User: The target is a PBECR2 nuclease fold domain-containing protein from Sedimentibacter.

Target sequence: MSEKFDIDNVVENVYELGLLKLSIIELLGIEAQESKILISKDKITYTKKHCKDYSCYDEFKLHTEAAPEIIESPDYVGIHPKGDSIVFIKEISKNVLVAVRLSNTDKKWVKTIYPITDAKLNNYIRSGRLKKVDK

Starting nanobody, numbered sequentially along the chain: QVQLQESGGGLVQPGGSLRLSCAASGSIGSDDIVGWYRQAPGKQREPVAISPDEDSTMYAEPVKGRFTISRDNAQNKVYLQMNSLKPEDTAVYYCWLAPDETERLSWGQGTQVTVSS

Here is the predicted structure of the unmutated complex.
């Protein structure tokens, strides 16, 4: 069950953005179970730190509120270089990365949402850190 | 938990100026996020200005070029300078603060701005 949020009018303490699907777990080759991917009200507020990475507030809002779509149908998935999170990447207008904290439970919490540069995305692809998700 | 108190609202004619102040009960860190929202009667709350850190600002389109957010971390204050005011700017203005890594958002009580001829 995928819940949409309005970054300017957050009414729930927790939003369920989607699932870490078995197909993604298998693609990544990791030891995990199918899990709910959640974001807290306070994390939604804190992600406003990344508004400066966009050209205007409306662009920041559009891309950040796309997190459920990014999780549901990512272009790429991978494990963050630090090893502590799963990343979901999708091109909206910019490429947006959603990092989800690894845990041993069936609940995974969003760590951060930010735009990734084309150069950094290409670097991750070339190094083999990302797996392309078939459309 | 930091408490916030807005002041500086009032009645002003179109084309006029107001400066809103927001006093924080505790320290405002250089990496703390501060901002202003507004809410007009019968409308949803909307963003006005955000300062994600002491060196950065971003504005909603309707207020770009007319409003300026600033902060005085030494005095634990946030400001909103509002110039060239229009009737459409009539609203209750709220300041807010999100301290880095605490996960708690603080809101003020709001200050009324009325722009009327």
């Amino acid at each position: 069950m995928s819940e949409k949020f309005d970054i300017d009018n957050v009414v729930e303490n927790v939003y369920e953005l989607g699932l870490l699907k078995l197909s993604i777990i298998e693609l990544l080759g990791i030891e995990a179970q199918e899990s709910k991917i959640l974001i807290s009200k306070d994390k939604i507020t804190y992600t406003k730190k990344h508004c400066k990475d966009y050209s205007c507030y409306d662009e920041f809002k559009l891309h950040t509120e796309a997190a459920p779509e990014i999780i549901e149908s990512p272009d790429y998935v991978g494990i963050h270089p630090k090893g502590d999170s799963i990343v979901f990447i999708k091109e909206i207008s910019k490429n947006v990365l959603v990092a989800v904290r690894l845990s041993n439970t069936d609940k995974k919490w969003v760590k951060t949402i930010y735009p990734i540069t084309d150069a950094k995305l290409n670097n991750y692809i070339r190094s083999g850190r990302l797996k392309k998700v078939d459309k | 938990q930091v408490q916030l108190q807005e002041s500086g609202g009032g009645l002003v004619q179109p084309g006029g100026s107001l400066r809103l102040s927001c006093a924080a009960s505790g320290s405002i860190g250089s990496d703390d996020i501060v901002g202003w929202y507004r809410q007009a009667p019968g409308k949803q709350r909307e963003p006005v200005a955000i300062s994600p850190d002491e060196d950065s600002t971003m504005y909603a389109e309707p207020v770009k070029g007319r409003f300026t957010i600033s902060r005085d971390n030494a005095q634990n204050k946030v400001y909103l300078q509002m110039n060239s005011l229009k009737p459409e700017d009539t609203a209750v203005y709220y300041c807010w603060l999100a301290p880095d890594e605490t996960e708690r958002l603080s809101w003020g009580q709001g200050t009324q701005v009325t722009v009327s001829s």

Model: All structures and binding effects here are computed predictions that experiments would have to confirm.

User: What happens with histidine in place of the binder's Ser56 and asparagine in place of its Tyr59?

Model: Computed binding goes up sharply, and this design becomes the parent sequence. Both swaps are in CDR2. His56 rests against target Lys52, as serine does, and position 59 only grazes target Tyr57 before and after. Elsewhere, binder Arg45 gains a hydrogen bond to the backbone of target Asp8. These small changes don't readily explain so large a gain, and neither swap can take the credit alone.

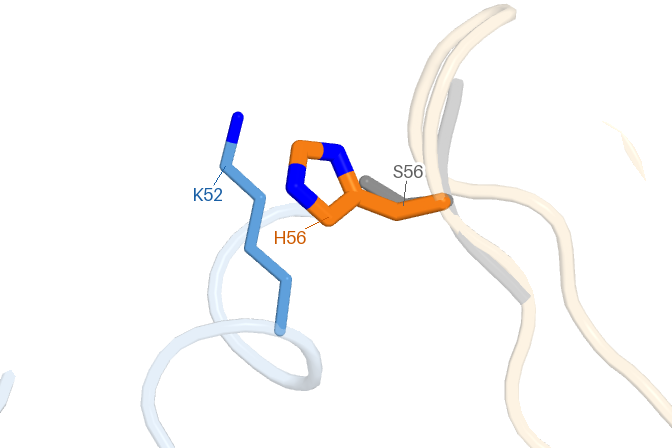
Histidine (orange) in place of binder Ser56 (gray), with target Lys52 in blue. The close-ups each come from a single predicted structure, whose polar contacts are dashed; only those that persist from model to model count as bonds in the text.

User: What about isoleucine in place of Pro52 and phenylalanine in place of Met58 in the binder?

Model: That design ranks far worse. In the parent, these CDR2 residues cover adjoining patches: Pro52 lies against target Lys49, Cys51 and Lys52, and Met58 against target Cys51, Cys56 and Tyr57. The variant has no reliably predicted complex, so its contacts are unknown.

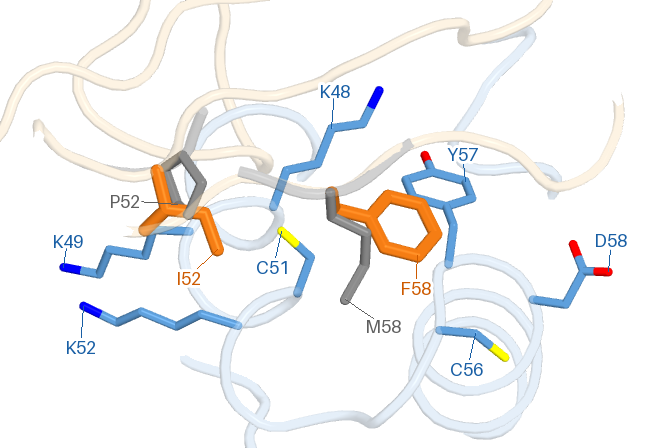
Isoleucine and phenylalanine in place of binder Pro52 and Met58, overlaid on the parent's pose near target Lys49, Cys51 and Tyr57.

User: And valine in place of binder Pro52, again with phenylalanine in place of Met58?

Model: It also comes out far behind in the prediction. Valine is closer to proline in size, yet the binder still can't be placed with confidence around target Cys51. Losing proline's rigid ring, losing methionine's flexibility, or both could be responsible.

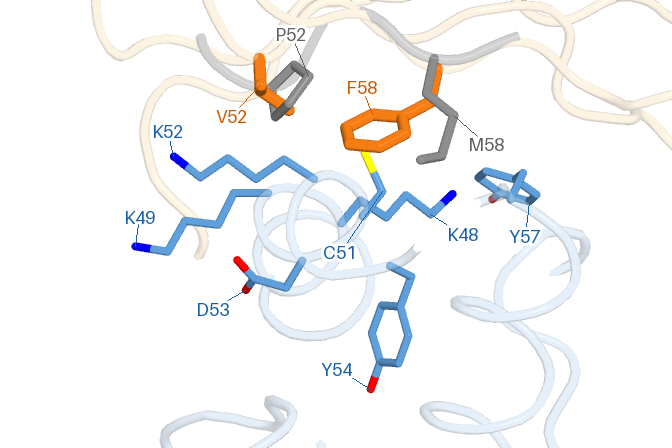
Valine and phenylalanine in place of binder Pro52 and Met58, overlaid on the parent's pose near target Cys51, Lys52 and Tyr57.

User: How does arginine in place of binder Leu105 fare?

Model: It is predicted to impair binding. This CDR3 leucine sits against Thr45 in a target helix, while arginine forms a salt bridge with target Asp42 and the binder docks differently. The charge pair apparently doesn't make up for the altered fit.

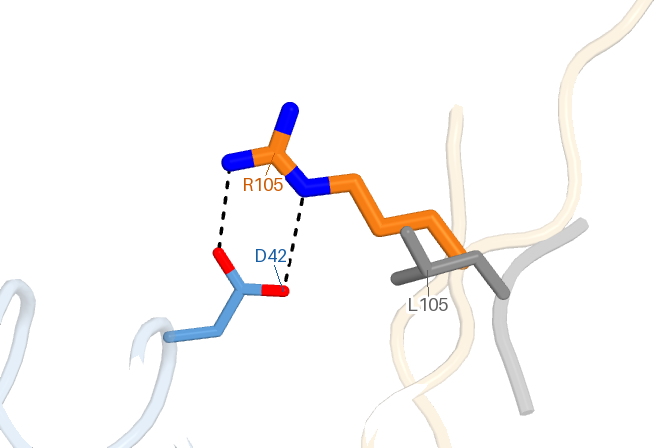
Arginine in place of binder Leu105 near target Asp42, with the parent overlaid on the new pose.

User: What does leucine in place of binder Pro52 do?

Model: Computed binding goes down steeply. Proline's fit against target Lys49, Cys51 and Lys52 gives way to an uncertain docking. Binder Met58 is intact here, so this swap alone is enough for a large loss, perhaps because proline holds CDR2 in shape.

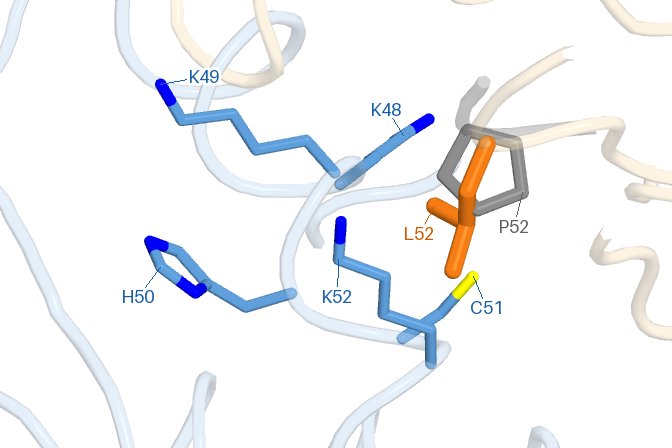
Leucine in place of binder Pro52, overlaid on the parent's pose near target Lys49, Cys51 and Lys52.

User: And arginine in place of binder Ile50?

Model: The design ranks far worse. Ile50, in CDR2, nestles against target Lys48 and Cys51, and no dependable arrangement emerges with arginine. A long, positive side chain probably suits neither this snug contact nor the neighboring lysine.

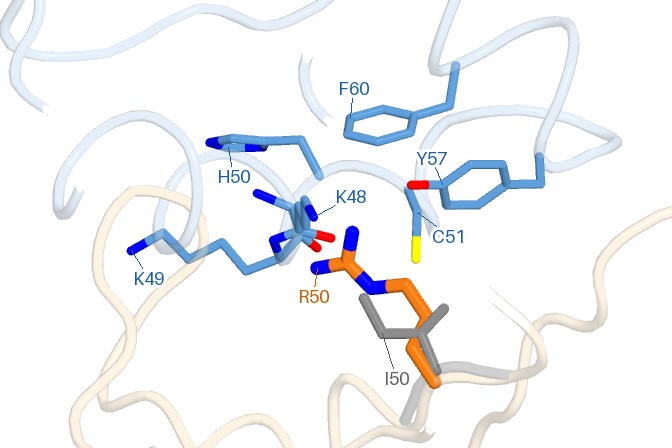
Arginine in place of binder Ile50, overlaid on the parent's pose near target Lys48, Cys51 and Tyr57.

User: What about alanine in place of binder Met58?

Model: That is predicted to impair binding severely, and the binder's position becomes uncertain. Methionine spans target Cys51, Cys56 and Tyr57, a sulfur-rich and aromatic patch that alanine's methyl group is presumably too short to cover.

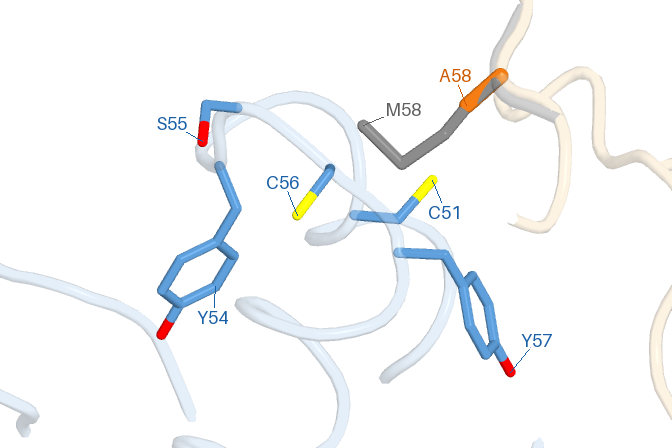
Alanine in place of binder Met58, overlaid on the parent's pose near target Cys51, Cys56 and Tyr57.

User: How about aspartate in place of binder Ile50?

Model: It comes out far behind in the prediction, with no trustworthy complex. Aspartate could in principle pair with target Lys48, but both charges now fare badly here. That suggests isoleucine's value lies in nonpolar contact with the lysine's hydrocarbon stem and with target Cys51.

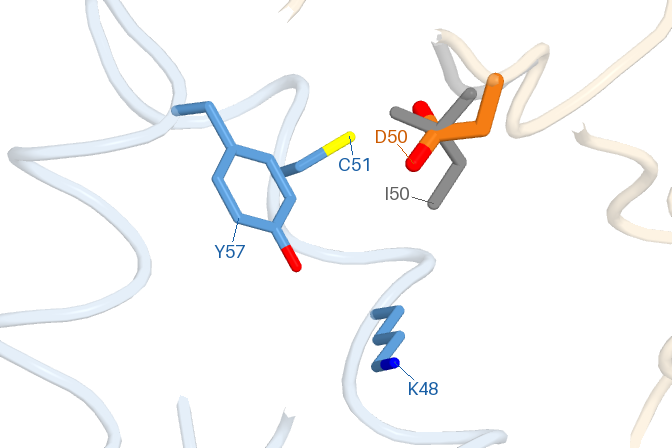
Aspartate in place of binder Ile50, overlaid on the parent's pose near target Lys48, Cys51 and Tyr57.

User: What happens with glutamate in place of binder Asp100?

Model: Computed binding goes up, and the swap joins His56 and Asn59 in the parent sequence. In CDR3, aspartate only brushes target Tyr46, whereas glutamate lies against it. The charge is the same, so the gain plausibly comes from the reach of an extra methylene group.

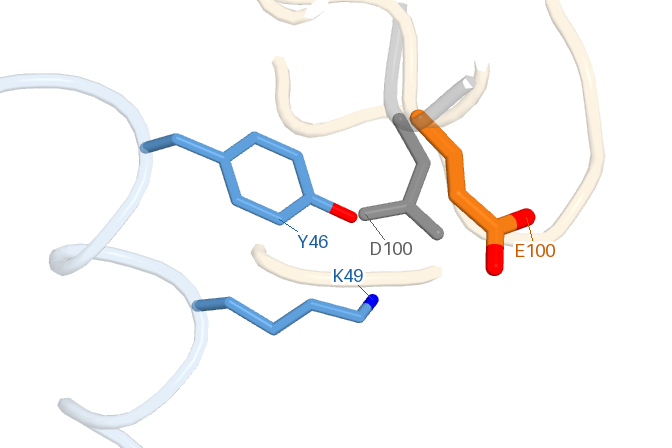
Glutamate in place of binder Asp100, with target Tyr46 and Lys49.

User: And leucine in place of binder Ile50?

Model: The design ranks about the same, so the parent keeps isoleucine. Leucine preserves the contacts with target Lys48 and Cys51 and also reaches target Tyr57. The position seems to accept another shape when size and nonpolar character are conserved.

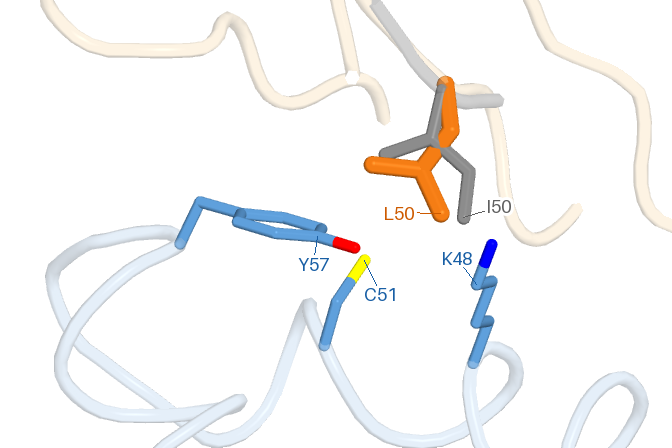
Leucine in place of binder Ile50, with target Lys48, Cys51 and Tyr57.

User: What does phenylalanine in place of binder Trp96 do?

Model: Computed binding is essentially unchanged, and tryptophan stays. This CDR3 tryptophan meets target Thr45 and Lys48, while the smaller ring keeps only Lys48. Meanwhile, binder Ile33 and Tyr37 gain contact with that lysine, and Tyr37 adds a hydrogen bond to target Tyr57, which may offset the loss.

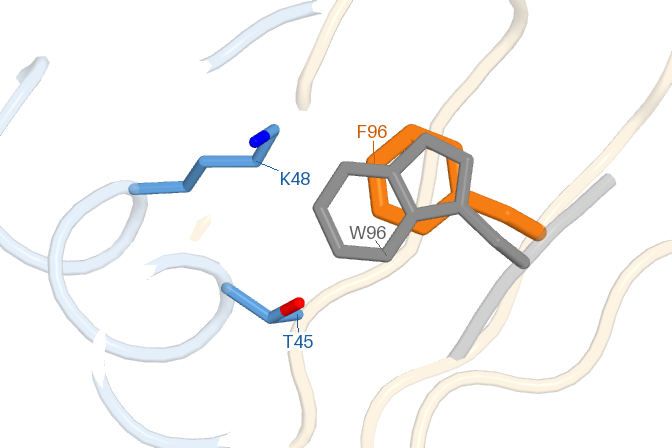
Phenylalanine in place of binder Trp96, with target Thr45 and Lys48.

User: Suppose the binder has asparagine in place of Ile33 and leucine in place of Ile50?

Model: That design ranks far worse and has no convincing docking. In the parent, Ile33 in CDR1 leans on target Tyr46 and Lys49, and Ile50 on target Lys48 and Cys51. Since the leucine swap alone is neutral, the likely cause is polar asparagine at a nonpolar contact, though the swaps could also interact.

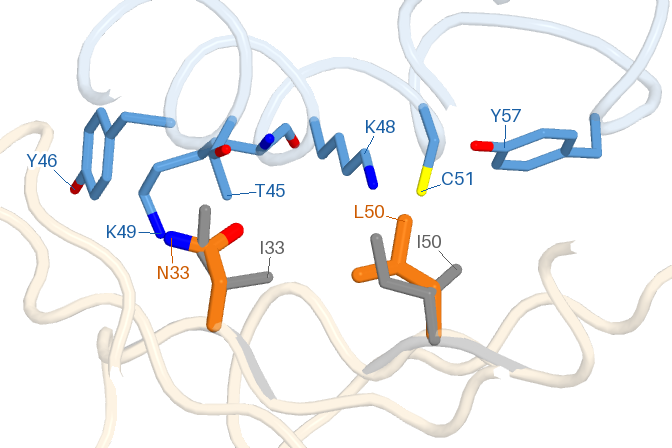
Asparagine and leucine in place of binder Ile33 and Ile50, overlaid on the parent's pose near target Tyr46, Lys48, Lys49 and Cys51.

User: What about isoleucine in place of binder Glu103, with threonine in place of Leu105?

Model: Computed binding goes down a long way. In the parent's CDR3, Glu103 makes a salt bridge with target Lys43 and touches target Tyr46, while Leu105 meets target Thr45. The variant's contacts can't be assigned reliably. Isoleucine cannot form that bridge and threonine offers less nonpolar surface, but their effects can't be separated.

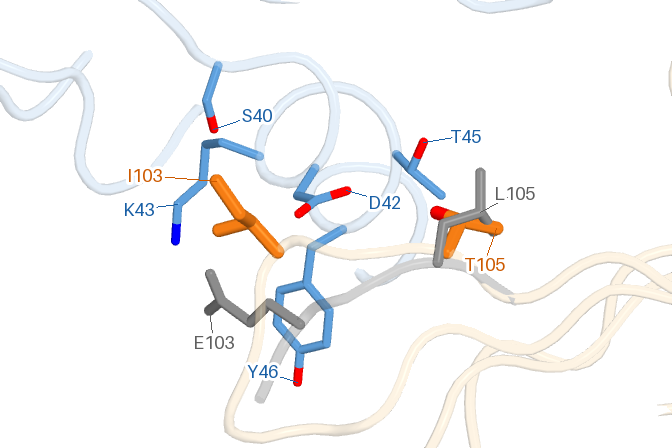
Isoleucine and threonine in place of binder Glu103 and Leu105, overlaid on the parent's pose near target Lys43, Thr45 and Tyr46.

User: How does lysine in place of binder Pro52 fare?

Model: It is predicted to impair binding greatly, leaving the docking unresolved. Besides fitting against target Lys49, Cys51 and Lys52, the parent's proline makes a backbone hydrogen bond to that Lys49. Repulsion from the target's lysines may contribute, but uncharged replacements also fare badly, so losing the compact ring is the more general explanation.

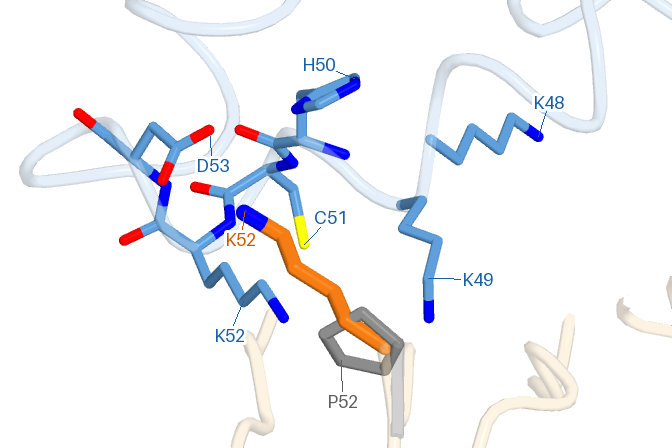
Lysine in place of binder Pro52, overlaid on the parent's pose near target Lys49, Cys51 and Lys52.

User: And tyrosine in place of binder Ile50, with tryptophan in place of Met58?

Model: The pair comes out far behind in the prediction, without a credible complex. Both original side chains converge on target Cys51, so two bulky rings may overcrowd that spot, although either could be the main cause.

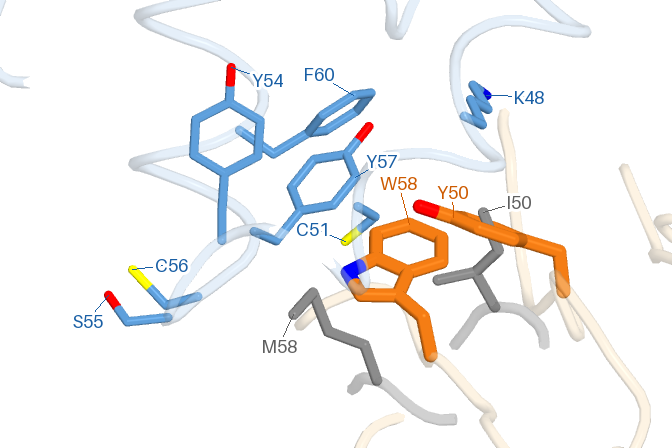
Tyrosine and tryptophan in place of binder Ile50 and Met58, with target Lys48, Cys51, Cys56 and Tyr57.

User: What about phenylalanine in place of binder Ala98?

Model: It is predicted to improve binding and enters the parent sequence. The CDR3 alanine hardly reaches target Thr45 and Tyr46, whereas phenylalanine lies against both and against target Asp42. Binder Glu103 loses its contact with target Tyr46, and binder Leu105 with target Thr45, so the ring appears to take over this stretch of helix and cover it more effectively.

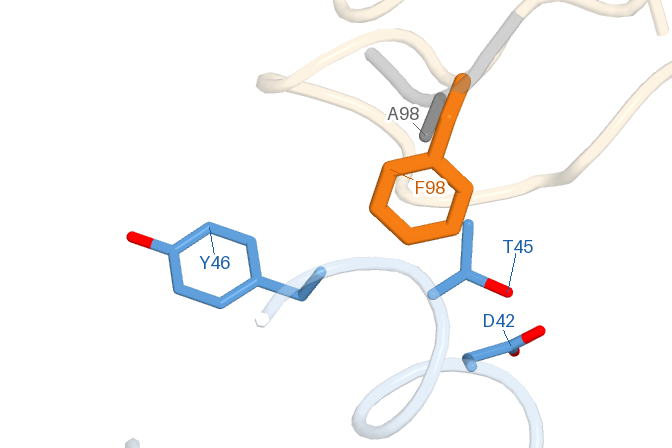
Phenylalanine in place of binder Ala98, with target Asp42, Thr45 and Tyr46.

User: What happens with asparagine in place of binder Met58?

Model: The design ranks far worse, so methionine stays. Asparagine still touches target Tyr57 and hydrogen-bonds to the backbone of target Cys51, but gives up methionine's packing against both cysteines. Binder Pro52 also loses contact with target Lys52, and binder Glu61 comes near the similarly charged target Asp58. As with alanine, reduced nonpolar coverage is a plausible cause.

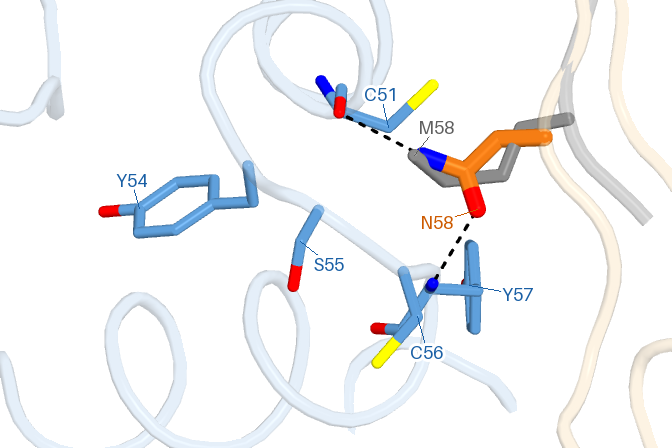
Asparagine in place of binder Met58, with target Cys51, Cys56 and Tyr57.

User: Which design is best overall?

Model: The one carrying His56, Asn59, Phe98 and Glu100, which comes out far ahead of the starting nanobody in the prediction and has a confidently modelled interface.

Final sequence: QVQLQESGGGLVQPGGSLRLSCAASGSIGSDDIVGWYRQAPGKQREPVAISPDEDHTMNAEPVKGRFTISRDNAQNKVYLQMNSLKPEDTAVYYCWLFPEETERLSWGQGTQVTVSS

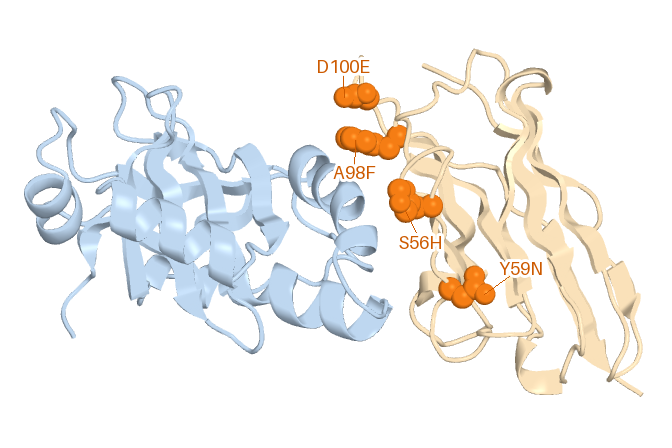
The whole final complex, with the target pale blue, the binder pale orange and the side chains that differ from the start as orange spheres.

User: So what does this target want from a binder?

Model: The predictions favor close nonpolar packing along the target's helical surface from Asp42 to Lys52 and over its Cys56 and Tyr57. In the binder's CDR2, that means isoleucine or leucine at 50, proline at 52 and methionine at 58, with His56 and Asn59 favored as a pair. CDR1 appears to need a nonpolar residue at 33. In CDR3, tryptophan or phenylalanine serves at 96, and phenylalanine beats alanine at 98. Glutamate is preferred to aspartate at 100, although it is no longer a clear contact once Phe98 is present.

Polar contacts surround this core in the final model. Binder Tyr37 hydrogen-bonds to target Asp8 and Lys48, binder Asp53 pairs with target Lys52, and binder Asp31 and Arg45 make backbone hydrogen bonds with target Lys49 and Asn9, respectively. No swap tests these positions.

In the binder, the predictions argue against replacing Pro52, putting a charge at 50, shortening Met58 to alanine or asparagine, placing bulky rings at both 50 and 58, or combining isoleucine at 103 with threonine at 105. They also disfavor trading packing for a new salt bridge or hydrogen bond, as arginine at 105 and asparagine at 58 do.